A minibinder for a Chloroflexota response regulator transcription factor

The target is a response regulator transcription factor from Chloroflexota, possibly one domain of it: MKDEDRAERAFAAARSIIAELAASINEPTLRELFSQEALKSLPREKPIPERRVAAERFGGLTEREREVAMLIAQGKTNREIADTLVVSHRTVETHVSTILSKLGVSSHSQIAVWAVEVGLVKDGP
The binder at the outset is a minibinder of 89 residues: SDELERFFEELEERFGFGGELERVRRALEERVPPGSSPSDLLQAAEALLVAPYVVRKAKRLARGEISEEEFRRDARRAMRRYLEAAARQ

Structure prediction before any mutation:
Amino acid sequence: MKDEDRAERAFAAARSIIAELAASINEPTLRELFSQEALKSLPREKPIPERRVAAERFGGLTEREREVAMLIAQGKTNREIADTLVVSHRTVETHVSTILSKLGVSSHSQIAVWAVEVGLVKDGP
Amino acid sequence: SDELERFFEELEERFGFGGELERVRRALEERVPPGSSPSDLLQAAEALLVAPYVVRKAKRLARGEISEEEFRRDARRAMRRYLEAAARQ
């Protein structure tokens, strides 16, 4: 196991315990003071490279596959997606097939539900 | 105030918080809202002492100085003592 992975897990565990302690403090001002003081000595969570963060959060989908999934969640047909992305219909079908495989689902509707659930589609402005 | 001082002394003796006790005491003295009840102050002080202990153990785990099992055991012991103290209030 890499040292960096061990450190990340250790600090995540500490943050979890601090959150539990904070939740147990009845007085809101003291709770906020506690949280500020307790977290000061922890290193901030290290940012994961943007590509890896996006892939990990979004089921292993590449940037292009996420674009296709977003359009599916918006109700676009494969033809409309092809027109929007300026690619062939077959290219869109290949992307959809790969998305279905990576997510372990079998329909456009399941892709759309997943996209809303993981926050790939905005809730609004 | 005498209750808090005894509490800090007991925790230092049992857990060896070192400089974390000074930081916790300063935070309480400088930032606690006027009129806070003694019970609320004790709850916050207990939490402020447990948290640095857990952070220190996490840093040792991160450096490979203790095992994950040792970390979890020590953290659970500290949490149990905090919860017991809170239940008496």

Every structure and every effect reported here is computed, not measured: each effect rests on how a structure prediction model scores the interface.

The first step makes four substitutions in the binder: P33A, A44S, V55E and Y82H. In the starting design, P33 sits in a loop against target T29, while A44 and V55, both in helix 3, rest on target L30 and L42. Y82, in helix 4, has no steady contact. Please excuse the basic question, but what do these substitutions do to affinity for the target?

They are predicted to reduce it, by a large margin, so the starting design stays the incumbent. The model finds no placement it trusts, so there are no new contacts to read. A likely contributor is V55E, which puts a charge where a greasy side chain met leucine, but the four are not separated.

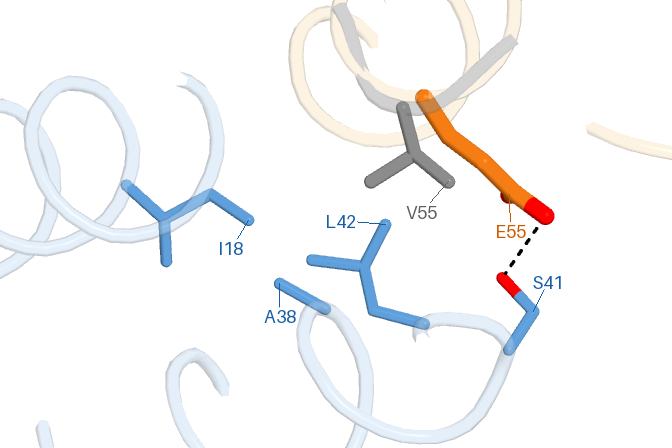
Close-up of V55E, with the old side chain gray, the new one orange, and target residues I18, A38, S41 and L42 blue. Throughout, dashed lines are the polar contacts of just the one model drawn; the discussion ignores those that don't recur across predictions.

The next step is a single substitution in helix 2, A27I. The old alanine only grazes target L33. Sorry for my English, but I want to ask: after this mutation, is binding to the target going down?

No, the prediction is that it goes up, and A27I is carried forward. I27 now rests against target L33 and E37. The probable reason is size: isoleucine covers nonpolar surface that alanine is too short to reach.

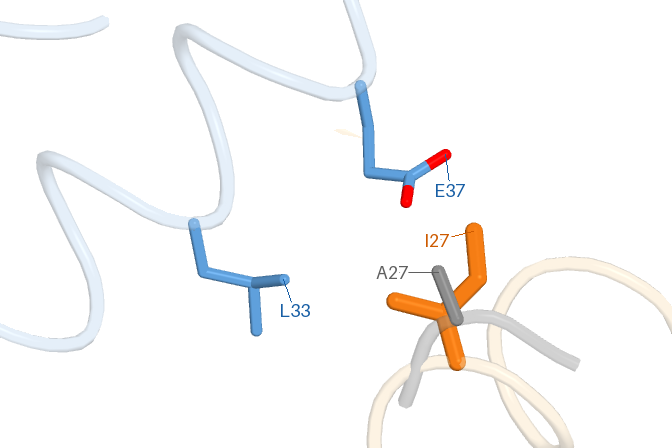
Close-up of A27I beside target residues L33 and E37.

Now A47I, L48G, V54A and G64Q are made together. In helix 3, A47 touches target I25 and F34, L48 touches F34 and E37, and V54 touches A14 and I17. G64, in a loop, is only near target R6. Is binding to the target diminished in this variant?

Yes, greatly diminished by prediction, and the incumbent is unchanged. Again no reliable pose emerges. L48G and V54A both strip away nonpolar bulk, which may well cost contact, though the step cannot say which substitution matters most.

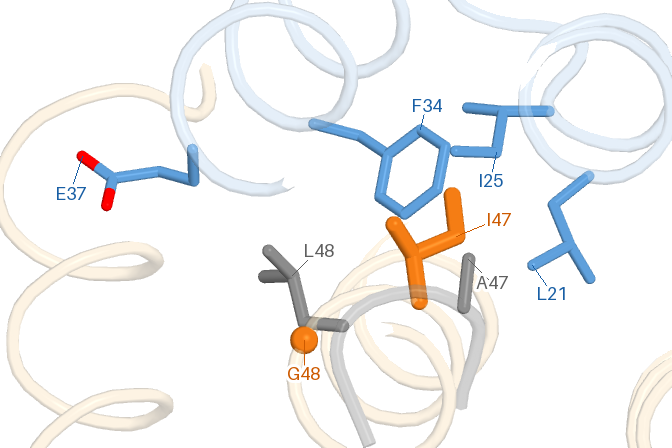
Close-up of A47I and L48G, the variant laid onto the earlier design's pose, with target residues L21, I25, F34 and E37.

D40, in helix 3, lies against target E27. The next step tries D40S alone. True or false: this makes the protein a weaker binder of the target?

False, as far as the model can tell; predicted binding barely shifts, and the incumbent keeps D40. S40 makes only faint contact with target N26, E27 and L30. Binder S36 gains a hydrogen bond to E27, while A47 loses I25. Since D40 and E27 are both acidic, their contact was probably worth little.

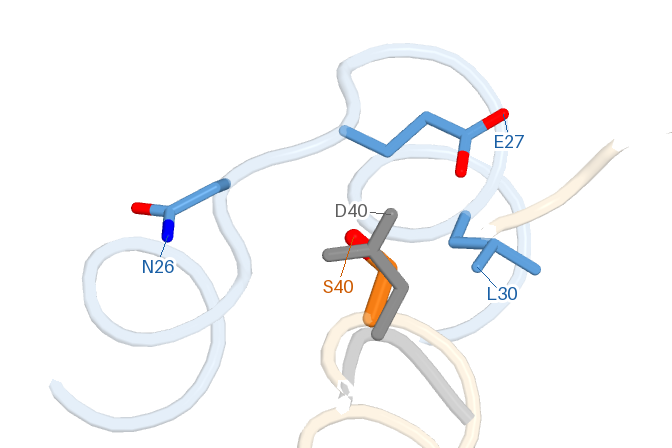
Close-up of D40S beside target residues N26, E27 and L30.

The following step combines R23A, A51K and L61H. R23, in helix 2, makes slight contact with target E37; A51 and L61, in helix 3, sit on target F34 and A10. Can this variant out-bind the incumbent?

No, it is predicted to fall far short, and nothing is carried forward. The model offers no dependable pose. Lysine at 51 would bring charge and length to a spot where a small residue meets an aromatic ring, a plausible problem, but the three substitutions are not told apart.

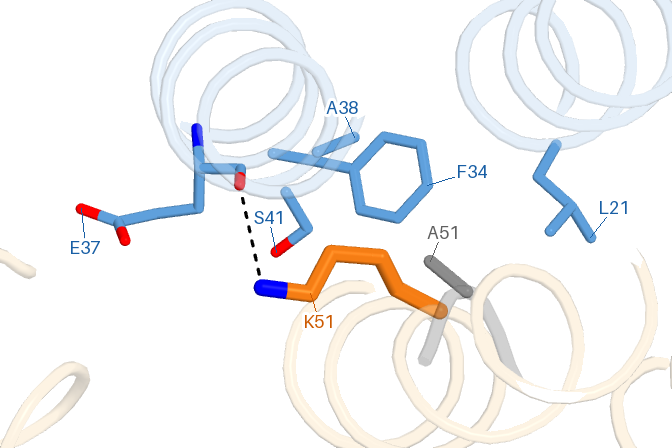
Close-up of A51K beside target residues L21, F34, E37, A38 and S41.

Next come E13R, A44I and R76Y. A44, in helix 3, touches target L30. Neither E13 in helix 1 nor R76 in helix 4 has a steady contact. If all three were adopted, would they be worth keeping for binding purposes?

Yes, binding is predicted to improve with them, and all three join the incumbent. I44 reaches target I25, L30, L33 and F34. Y76 meets I17 and E20, with a hydrogen bond to E20, while R13 still touches nothing steadily. Some contacts made by I27, P33 and L48 are lost. The larger nonpolar surface at 44 and the new tyrosine may both help, but neither is tested alone.

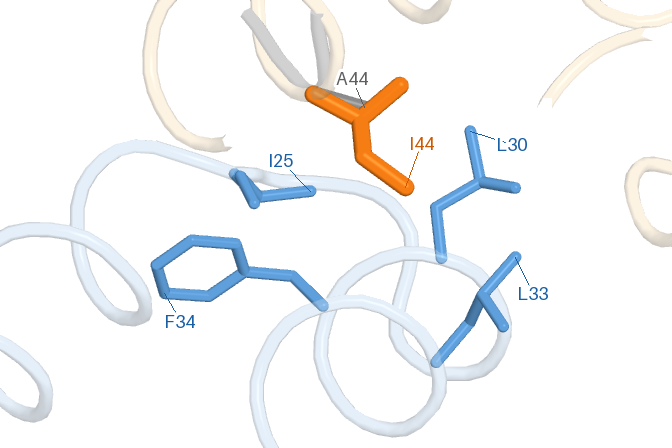
Close-up of A44I beside target residues I25, L30, L33 and F34.

F71, in helix 4, rests on target A13 and I17. Please excuse another basic question, but what does F71M do to affinity for the target?

By prediction it leaves it about where it was, so F71 stays in the incumbent. M71 touches A13 and A14 instead, and binder A58 picks up F11. Methionine is also large and nonpolar, which probably explains why the exchange is close to even.

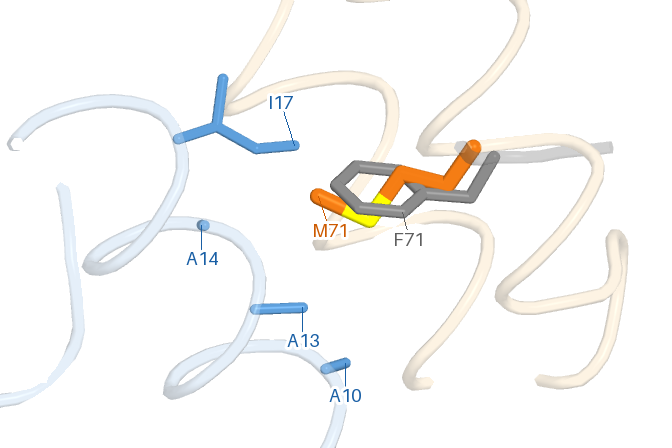
Close-up of F71M beside target residues A10, A13, A14 and I17.

Also in helix 4, M79 lies against target I17, E20 and L21. Sorry for my English once more: after M79A, is binding to the target going down?

No, it is predicted to stay level, and the incumbent keeps M79. A79 merely brushes I17 and L21, while K59 gains a hydrogen bond to the backbone of target S41. That gain may offset the lost bulk, though the contacts do not prove it.

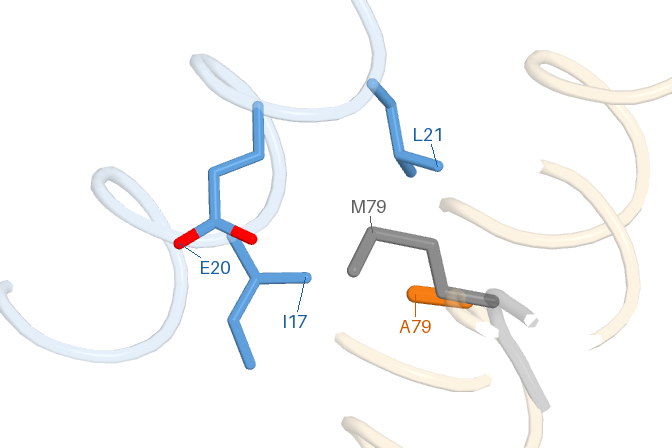
Close-up of M79A beside target residues I17, E20 and L21.

A47I, seen earlier in company, is now tried alone. In the incumbent, A47 in helix 3 sits on target F34. Is binding diminished in the A47I variant?

Yes, and by a wide margin in the prediction, so A47 remains. I47 still touches F34, but I27 loses target E37 and R31 loses L33. The likeliest reading is crowding: the extra bulk may push neighboring residues out of place.

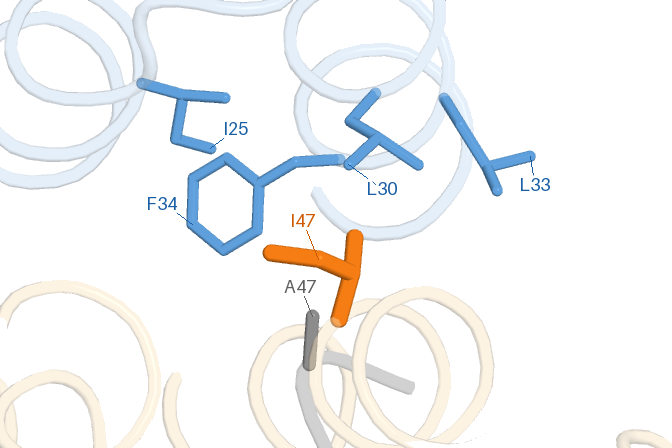
Close-up of A47I, the old binder laid onto the new pose, with target residues I25, L30, L33 and F34.

The next step joins L48V, F71W and L83V. L48 in helix 3 touches target F34, F71 in helix 4 touches A13 and I17, and L83 in helix 4 has no steady contact. True or false: together these make a weaker binder of the target?

True, according to the model, and much weaker; the incumbent stands. No pose can be trusted. Tryptophan may be too large for the site that F71 fills, and valine at 48 is smaller than leucine, but the blame cannot be divided.

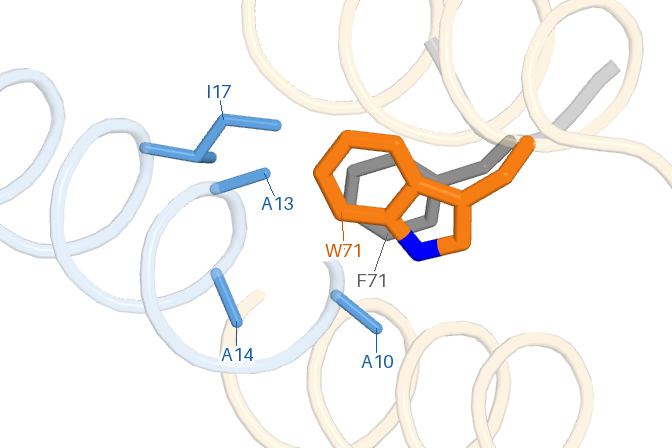
Close-up of F71W beside target residues A10, A13, A14 and I17.

L61, in helix 3, rests on target A10. Can the L61M variant out-bind the incumbent?

No, the prediction is roughly a tie, and L61 is kept for now. M61 touches target R9 and A10, its backbone hydrogen-bonds to R6, and F71 gains A14. Leucine and methionine are both nonpolar and similar in size, which fits a small effect, even if the added contacts might have suggested more.

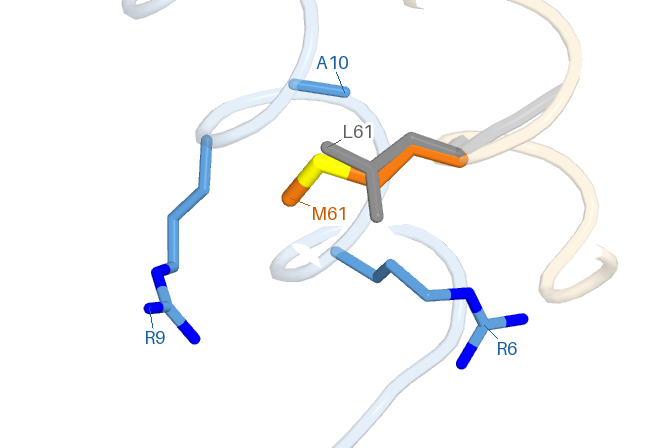
Close-up of L61M beside target residues R6, R9 and A10.

Four helix 3 substitutions follow: D40S, I44L, A47L and L61W. Before them, D40 touches target E27, I44 touches I25, L30, L33 and F34, A47 touches F34, and L61 touches A10. If they were adopted, would they be worth keeping for binding purposes?

Not especially; predicted binding barely changes, and none is carried forward. L44 keeps only F34, while L47 reaches L21, I25 and F34. W61 spreads over R6, R9, A10 and A13, and S40 has only weak contact. Leucine at 47 may be tolerated here because residue 44 changes too, giving up much of its own contact.

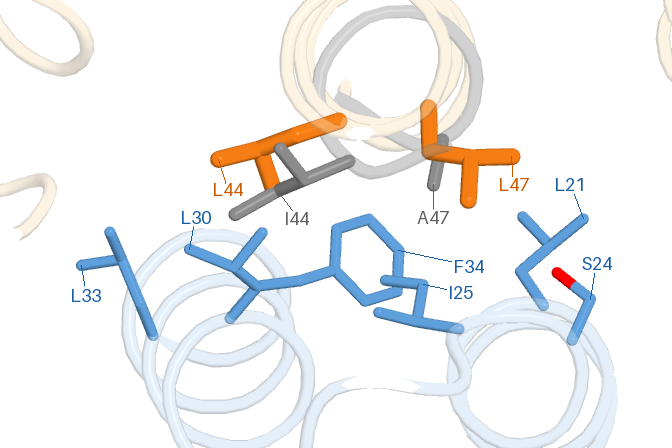
Close-up of I44L and A47L beside target residues L21, S24, I25, L30, L33 and F34.

The next step puts I44W, A51F and V54L into helix 3. I44 covers target I25, L30, L33 and F34; A51 sits on F34; V54 sits on A14 and I17. Forgive the simple question, but what does this trio do to affinity for the target?

It is predicted to reduce it sharply, and the incumbent holds. The binder shifts on the target. W44 now meets E27, T29 and L30, F51 meets E37 and A38, and L54 has only faint contact with I18 and L21. R31 loses its salt bridge with E37, though R23 gains one. Too much added bulk is the probable cause, without a single culprit.

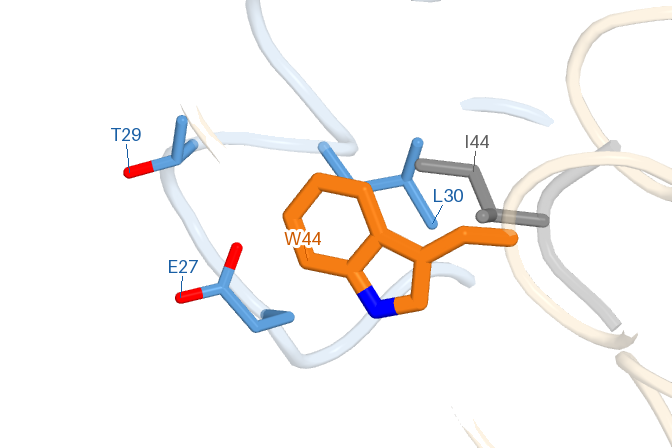
Close-up of I44W, the old binder laid onto the new pose, with target residues E27, T29 and L30.

Now R31E, A51R and A58R. R31, in helix 2, touches target L33, hydrogen-bonds to Q36 and forms a salt bridge with E37, with the like-charged K40 close by. In helix 3, A51 sits on F34 and A58 lightly meets A10, F11 and A14. Sorry to ask so plainly: is binding going down after these mutations?

Yes, far down in the prediction, and the incumbent is unchanged. The model gives no pose worth reading. R31E would set an acid facing acidic E37, a likely penalty, but two new arginines arrive with it and the effects stay mixed.

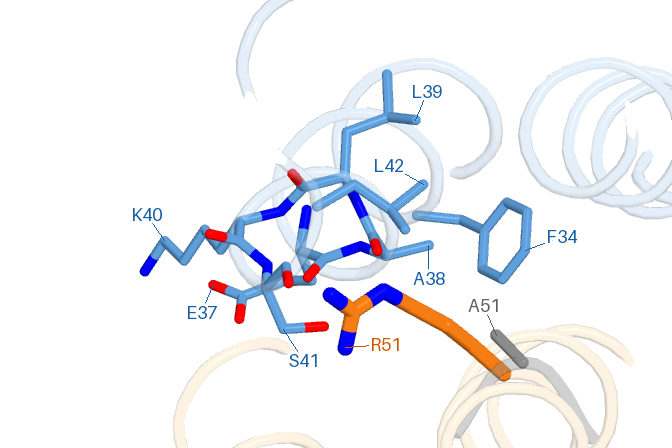
Close-up of A51R, the variant laid onto the earlier design's pose, with target residues F34, E37, A38, L39, K40, S41 and L42.

The next step brings R31K, K59Y, L61M and L83K. R31 has the contacts just described, K59 in helix 3 touches target F11, L61 touches A10, and L83 touches nothing steadily. Is binding to the target diminished in this variant?

No; it is predicted to be enhanced, and all four substitutions are carried forward. K31 keeps L33 and the salt bridge with E37 but loses the bond to Q36. Y59 stays on F11 and hydrogen-bonds to the backbone of S41. M61 touches R9 and A10, with its backbone bonded to R6. K83 remains without steady contact. An aromatic ring at 59 suits F11, a possible source of the gain; L61M alone was neutral, and the others are not isolated.

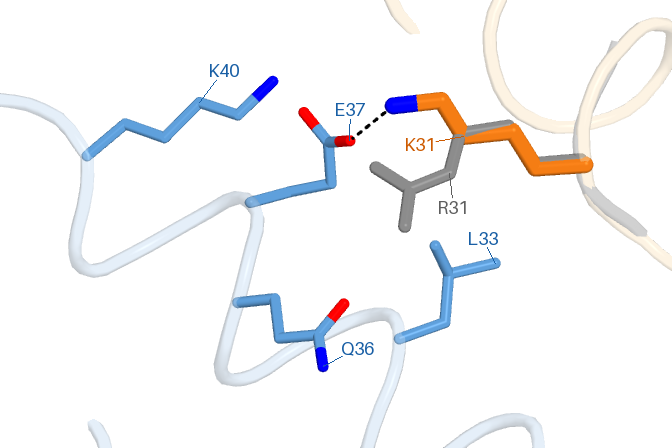
Close-up of R31K beside target residues L33, Q36, E37 and K40.

Next are S36A, D40M, L48F and E68L. S36, in a loop, barely meets target L30; D40 and L48, in helix 3, touch E27 and F34; E68, in helix 4, forms a salt bridge with R9. True or false: this combination binds the target more weakly?

True by prediction, and plainly so; the incumbent stays. F48 gains contact with L33 and E37 beside F34, but A36 and M40 have no steady contact and L68 just grazes A13. The salt bridges of E68 with R9 and of K31 with E37 are both gone, which may outweigh the gain at 48.

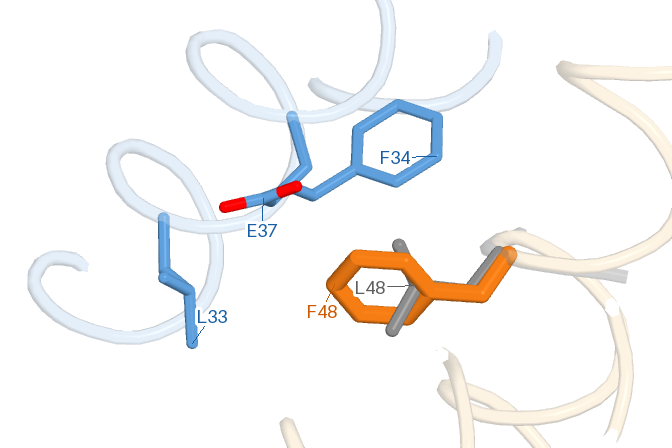
Close-up of L48F beside target residues L33, F34 and E37.

Then come Q43E, A47L, L48Y and F71M. In helix 3, Q43 touches target I25 and hydrogen-bonds to the backbone of N26, A47 touches I25 and F34, and L48 touches F34. F71, in helix 4, touches A13, A14 and I17. Can this variant out-bind the incumbent?

No, it is predicted to fall well short, and nothing is kept. E43 has only a weak contact with S24, and I44 loses L33 and F34. L47 adds L21, Y48 adds E37, and M71 keeps all its partners. Losing the interactions of Q43 and crowding I44 with a larger neighbor may both hurt, though the step does not separate them.

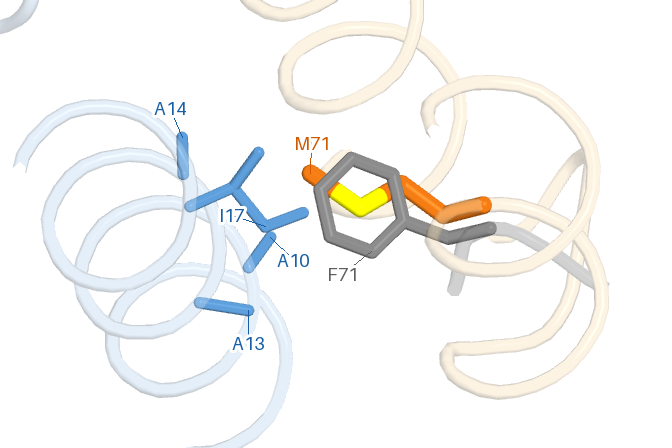
Close-up of F71M beside target residues A10, A13, A14 and I17.

Position 40 returns with D40Q alone; D40 still lies against target E27. If this substitution were adopted, would it be worth keeping?

Not especially; predicted binding hardly moves, and D40 stays. Q40 touches E27 just as D40 did. Removing the like charge brings no visible benefit, so this contact probably carries little weight.

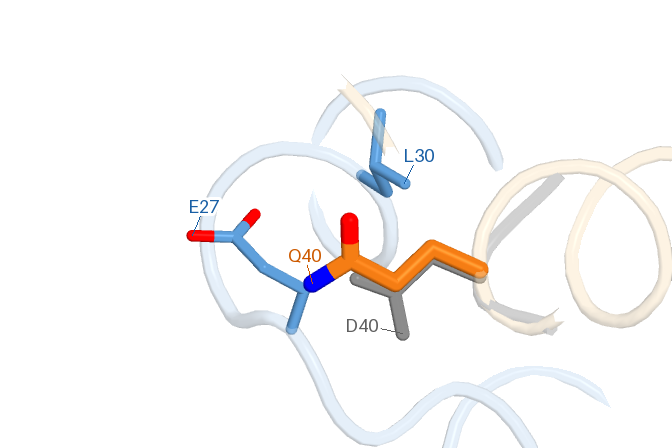
Close-up of D40Q beside target residues E27 and L30.

One more step combines I27N, L48I, Y59M and A62L. I27, in helix 2, touches target E37. In helix 3, L48 touches F34, Y59 touches F11 and bonds to the backbone of S41, and A62 touches A7 and F11 with a backbone hydrogen bond to R6. At the risk of a basic question, what do these do to affinity for the target?

They are predicted to reduce it greatly, so the incumbent survives. No believable pose results. I27N swaps a nonpolar side chain for a polar one and Y59M removes a ring and its hydroxyl, both plausible losses, but the shares are unknown.

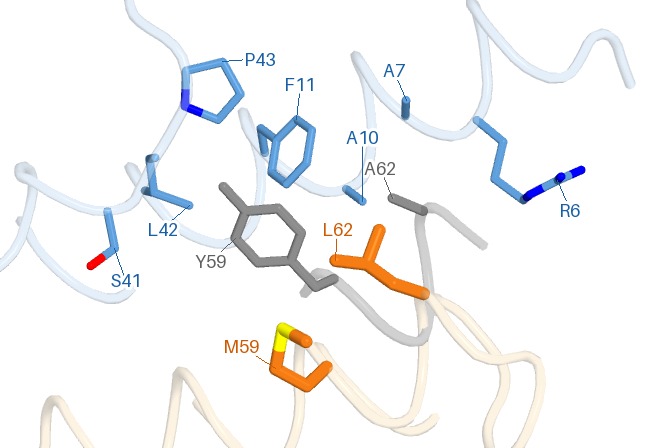
Close-up of A62L and Y59M, the variant laid onto the earlier design's pose, with target residues R6, A7, A10, F11, S41, L42 and P43.

Which design, then, is the best overall? It is the one reached with R31K, K59Y, L61M and L83K, added to A27I, E13R, A44I and R76Y. It is predicted to bind far better than the starting design, and the model is confident of its interface: SDELERFFEELERRFGFGGELERVRRILEEKVPPGSSPSDLLQIAEALLVAPYVVRKAYRMARGEISEEEFRRDAYRAMRRYKEAAARQ

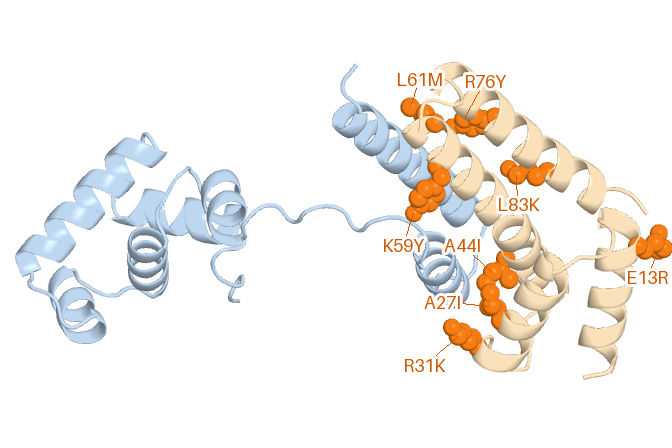
The whole final complex, with the target pale blue, the binder pale orange, and the side chains that differ from the start shown as orange spheres.

So what does this target want from a binder? The predictions favor a mostly nonpolar helix 3 laid against target I25, L30, L33 and F34. Isoleucine at 44 appears to serve this well, while alanine at 47 should stay small: isoleucine there is costly even alone, and leucine passes only when 44 changes too. Keeping leucine at 48, alanine at 51 and valine at 54 looks prudent, since every step that alters them loses, though always in company. In helix 2, the clearest single lesson is that isoleucine at 27 beats alanine. A positive charge at 31 suits target E37, and either arginine or lysine can supply it.

Toward the other end, tyrosine at 59 and at 76 gives useful-looking contacts with F11 and with I17 and E20, and glutamate at 68 pairs with R9; all three come from mixed steps. Positions 40, 61, 71 and 79 are more forgiving, as single substitutions there leave the prediction level. What to avoid, with the same caution, is charge at 51 or 55, a negative charge at 31 or 43, and extra bulk in the packed middle of helix 3.